# Fitting a nanobody to the helices and loop of an ENT domain protein

A site that mixes oily and charged side chains asks two things of a binder: cover the hydrocarbon, and give polar groups either a partner or access to water. This site, on an ENT domain-containing protein from Bdelloidea, posed that problem, with leucines and isoleucines sharing helices with lysines, an arginine and glutamates, next to a largely polar loop.

The target sequence: MSSRRRQKRAQLRAMESLAYSSTLSYLRAHNDYDQDAKQIIEHLRSLLHISSHRHLAELKRIINDEELERLVSLKHLGESHLKQKWIELEEKEGDEDNKINTSVNNSTTTRKKFKGT

The starting nanobody: QVQLVESGGGSVQAGGSLRLSCAASGSTSIINRLGWFRQAPGKEREGVAALVIIFDYTYYANSVKGRFTVSLDNAKNTVYLQMNSLKPEDTALYYCAAAPSIRSGLLRPSNYDYWGQGTQVTVSA

All structures and binding outcomes here were predicted by a model, and none was measured. A script chose the mutations, and each mutant was compared with its parent sequence, the best design up to that point. Mutations always refer to the nanobody, whose numbering is sequential and follows no antibody scheme.

## The CDR3 edge

Ser101Tyr left the nanobody about as likely to bind, by the model, and was not kept. The serine had only grazed the target's Asn31, whereas the tyrosine reached target residues Val72 and His76, packing against both and hydrogen bonding to the histidine. These added contacts brought no evident benefit.

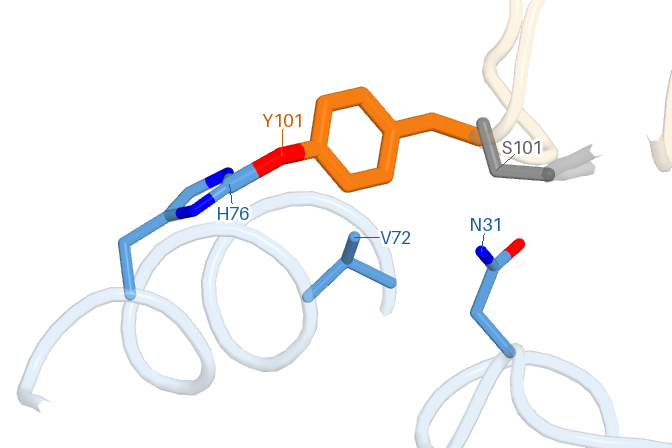
Ser101Tyr with target Asn31, Val72 and His76, showing the old side chain in gray, the new one in orange and target residues in blue. Only one of the repeated predictions is pictured each time, with dashes for its possible hydrogen bonds; the text follows the consensus of the predictions, so the two can differ.

## CDR2 and the hydrophobic patch

With Ile54Arg + Tyr57His, the model judged binding less likely. In the parent sequence, Ile54 had rested on target Tyr33 and Ala37, while the nanobody's Tyr57 lay across target Leu56, Leu59, Lys60 and Ile63. The mutant could not be placed reliably. Both replacements brought more polar groups to largely nonpolar surfaces, a plausible cost, though their effects could not be separated.

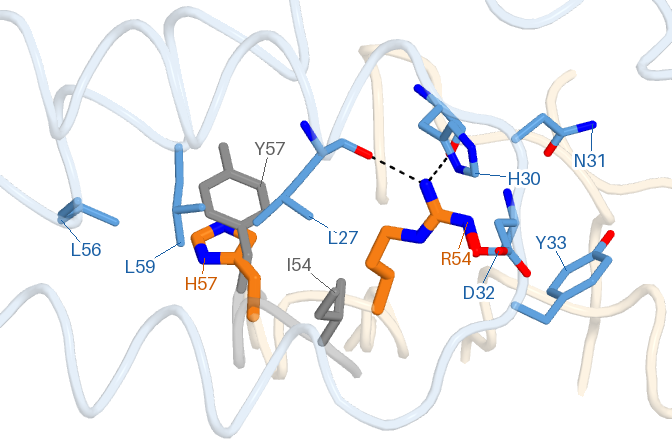
Ile54Arg + Tyr57His, with target residues including Leu27, Tyr33, Leu56 and Leu59.

Tyr57Ser alone also lowered the predicted likelihood of binding, and left the pose uncertain. Serine retains a hydroxyl but has no ring, which suggests that the tyrosine's reach and broad surface mattered on the target helix from Leu56 to Ile63.

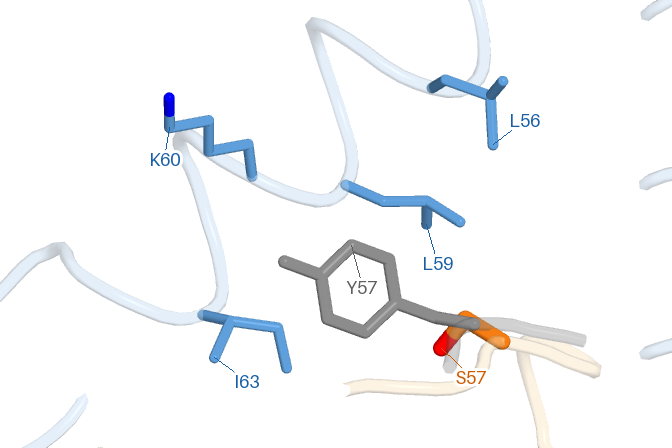
Tyr57Ser with target Leu56, Leu59, Lys60 and Ile63.

Val52Ile + Tyr57Phe + Ile102Leu was far less likely to bind, by the model. The nanobody's Val52 had brushed target Ile63, and its Ile102, in CDR3, had packed against target Arg28 and Tyr33, with a backbone hydrogen bond to the arginine. The changes were chemically modest: an added carbon, a lost hydroxyl and a shifted branch. No dependable pose emerged to show which was responsible.

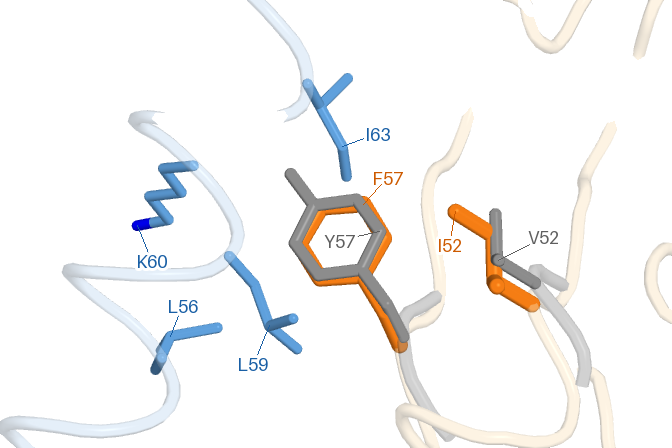
Tyr57Phe and Val52Ile with target Leu56, Leu59, Lys60 and Ile63.

## Around the target's loop, Lys38 and Glu69

Ile53Arg made binding more likely in the model, and this mutant became the parent sequence. The CDR2 isoleucine had scarcely met target Lys38, whereas the arginine settled against target Tyr33, an aromatic ring of the kind that often suits its flat, charged tip. Nearby, the nanobody's Asp56 gained a salt bridge to target Lys38, while its Ile54 lost contact with target Ala37. Some of the benefit may therefore have come from an adjustment of the whole loop.

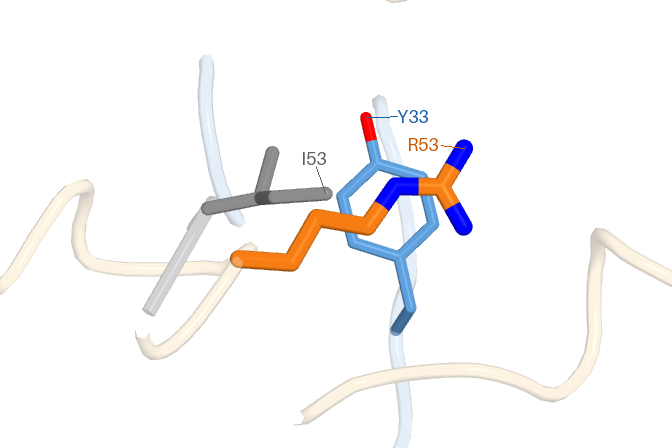
Ile53Arg with target Tyr33.

For Asp56Gln + Ile102Leu, the predicted chance of binding fell sharply. Neutral glutamine could not preserve the new salt bridge to target Lys38. The nanobody's Ile102 had packed against target Arg28 and made backbone hydrogen bonds to both it and target Asn31, an arrangement that leucine's different shape might disturb. Without a reliable pose, either mutation could have been at fault.

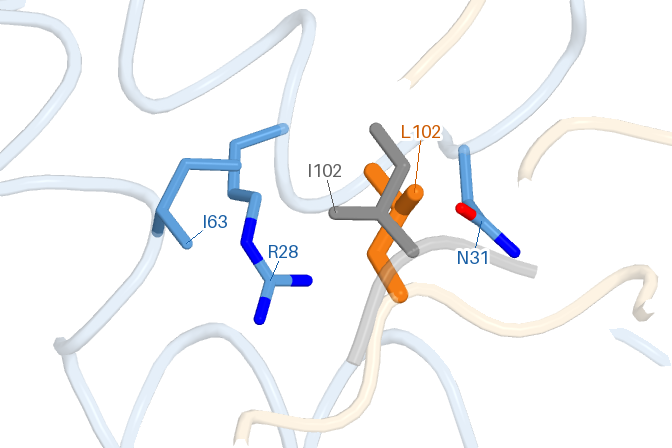
Ile102Leu with target Arg28, Asn31 and Ile63.

Ser29Ile + Pro100Asn + Arg103Gln came out less likely to bind, by the model. Before and after, position 29 in CDR1 only skimmed target Tyr33, as position 100 in CDR3 did target Asn31. The clearest change was at nanobody position 103, where arginine had packed against target Glu69 and formed a salt bridge with it. Glutamine made only glancing contact with target Arg28 and Glu69. Losing the charge pair is a reasonable explanation, although it was not tested alone.

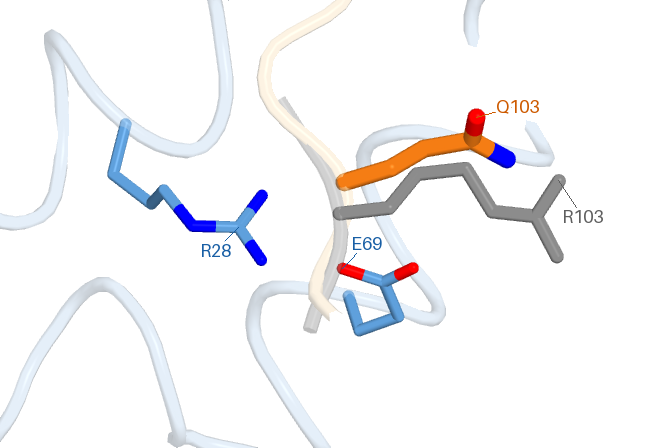
Arg103Gln with target Arg28 and Glu69.

The model also rated Asp56Ser less likely to bind. Serine still reached target Lys38, but through a hydrogen bond in place of the salt bridge. Because this was a single mutation, it suggested that the negative charge offered something a neutral polar group could not.

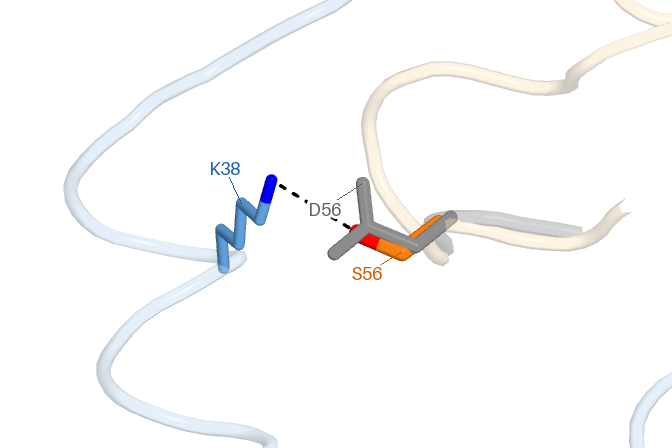
Asp56Ser with target Lys38.

Ser104Asp made predicted binding far less likely. This CDR3 serine had hydrogen bonded to target Glu69 through both its backbone and its side chain. Aspartate lacks the donating hydroxyl and would put a negative charge beside the glutamate. Repulsion is a likely cause, though the mutant's pose was too uncertain to confirm it.

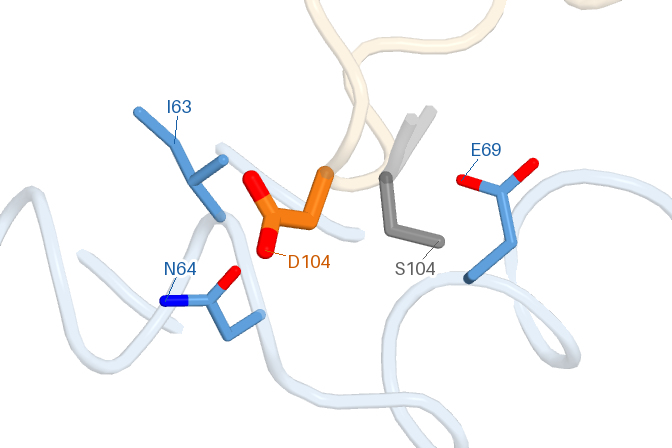
Ser104Asp with target Ile63, Asn64 and Glu69.

## Along the target from Leu56 to Glu66

Tyr57Thr + Leu106Ile was much less likely to bind, according to the model. Both original residues, one in CDR2 and one in CDR3, had leaned on target Ile63. Shrinking one and reshaping the other may have spoiled that shared packing, but the model found no convincing placement for the mutant.

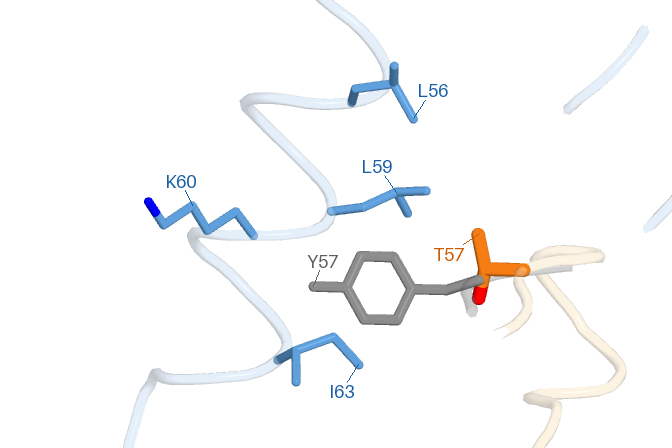
Tyr57Thr with target Leu56, Leu59, Lys60 and Ile63.

Asp56Gln + Tyr57Phe likewise brought a large drop in the modelled likelihood of binding. The pair removed the charge facing target Lys38 and the hydroxyl from the ring covering the hydrophobic patch, leaving the pose unresolved. Keeping an aromatic ring was not enough here, although phenylalanine was never tried alone.

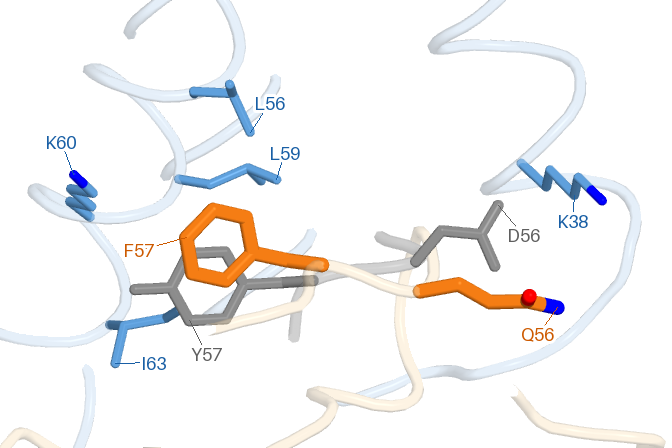
Asp56Gln + Tyr57Phe with target Lys38, Leu56, Leu59, Lys60 and Ile63.

Ser29Gly + Gly105Arg was more likely to bind, by the model, and both mutations joined Ile53Arg in the parent sequence. Nanobody position 29 still only brushed target Tyr33. In CDR3, Gly105 had lacked a steady partner, whereas the arginine formed a salt bridge with target Glu66. That pairing may have outweighed the accompanying loss of packing between the nanobody's Phe55 and target Arg28, but a contribution from Ser29Gly could not be excluded.

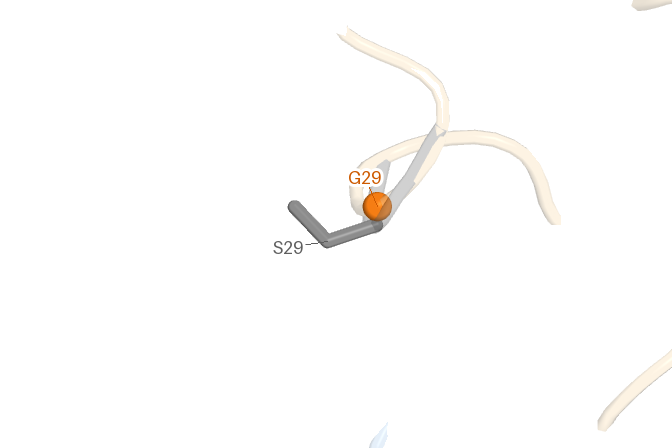
Ser29Gly, with no target residue near enough to be drawn.

## CDR1 and CDR3 beside the target's loop

Ile30Ser made no appreciable difference to the predicted chance of binding, so the parent sequence stood. The CDR1 isoleucine had made no consistent target contact, and serine only grazed target Tyr33. There was apparently little to gain or lose in this exchange.

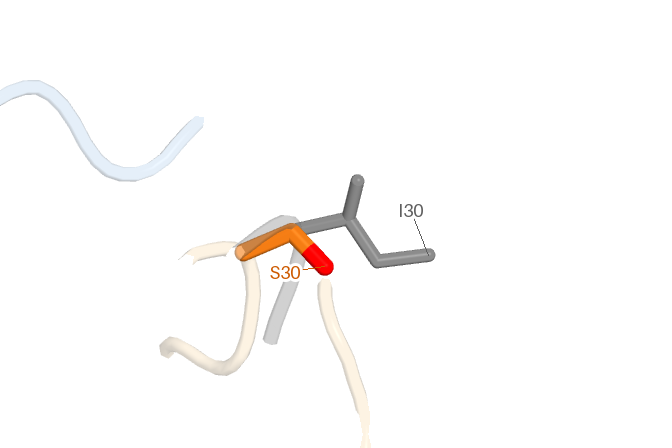
Ile30Ser, with no target residue within drawing distance.

Ser101Gly was about as likely to bind as its parent, by the model, and was also set aside. Both residues made only slight contact with target Asn31. The nanobody's Asn32 gained a hydrogen bond to that residue's backbone, without a clear effect on the outcome.

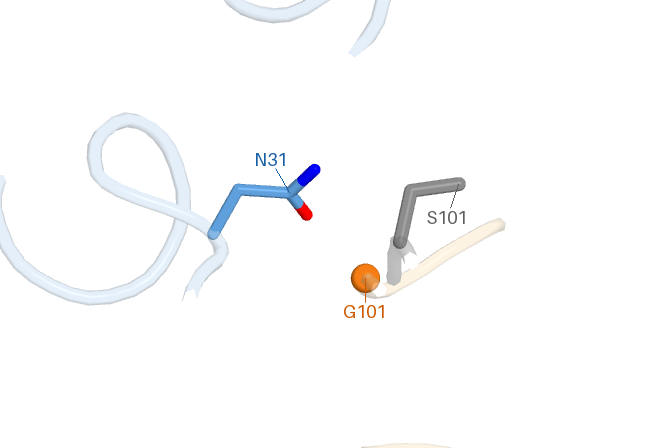
Ser101Gly with target Asn31.

Arg33Met + Pro100Thr + Ser101Gln raised the modelled likelihood of binding, and all three were kept. Nanobody position 33, in CDR1, had no steady target contact in either form, and position 100 stayed at the fringe of target Asn31. The new Gln101, however, packed against that asparagine and hydrogen bonded to its backbone and side chain. Its longer reach and its amide, able to donate and accept hydrogen bonds, plausibly suited the loop. The nanobody's Phe55 also regained contact with target Arg28. No mutant isolated any of the three changes, so the gain belonged to the set.

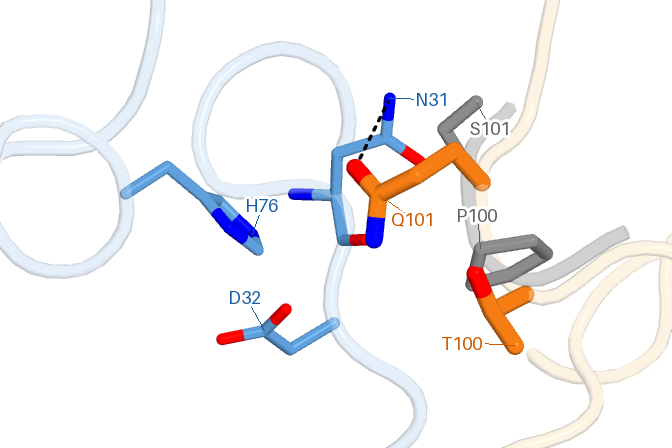
Ser101Gln and Pro100Thr with target Asn31, Asp32 and His76.

## The whole interface

The best design carried Ser29Gly + Arg33Met + Ile53Arg + Pro100Thr + Ser101Gln + Gly105Arg. By the model, it was far more likely to bind than the starting nanobody, with an interface predicted at moderate confidence.

Its sequence: QVQLVESGGGSVQAGGSLRLSCAASGSTGIINMLGWFRQAPGKEREGVAALVRIFDYTYYANSVKGRFTVSLDNAKNTVYLQMNSLKPEDTALYYCAAATQIRSRLLRPSNYDYWGQGTQVTVSA

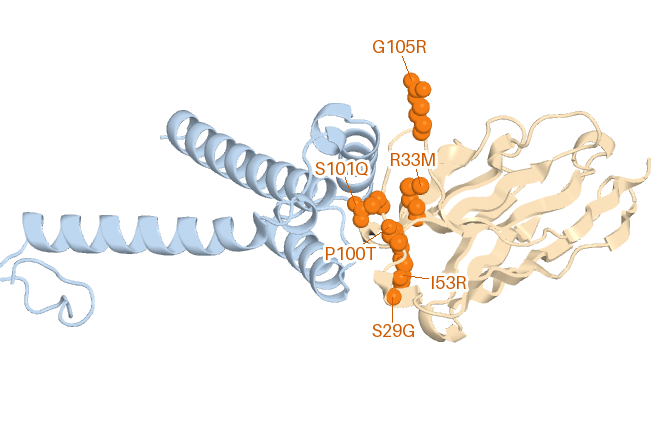
The final complex, with the target in pale blue, the nanobody in pale orange and side chains that differ from the start as orange spheres.

The predictions favored a hydrophobic center built on two CDR2 rings. Phe55, never mutated, contacted target Leu27, Arg28, Ile41, Leu59 and Ile62, while the nanobody's Tyr57 covered target Leu56, Leu59, Lys60 and Ile63. The nanobody's Val52 and Leu106 added packing at target Ile63, and its Asn32, Arg53 and Ile54 gathered around target Tyr33.

Around that center, they favored matched polar partners on the nanobody: negative Asp56 for target Lys38, the Ser104 hydroxyl for target Glu69, and possibly the Gln101 amide for target Asn31. The nanobody's Ile102 supplied packing and backbone hydrogen bonds at target Arg28 and Asn31. Arginines at nanobody positions 103 and 105 appeared to suit the target's glutamates, though neither was tested alone and neither salt bridge featured in the final interface.

The predictions argued against shrinking the nanobody's Tyr57, neutralizing its Asp56 or placing an acid at its position 104. They also counselled caution with combinations of conservative swaps among the packing residues. Every gain came from changing positions that had made little or no target contact, while keeping the residues that already carried the interface.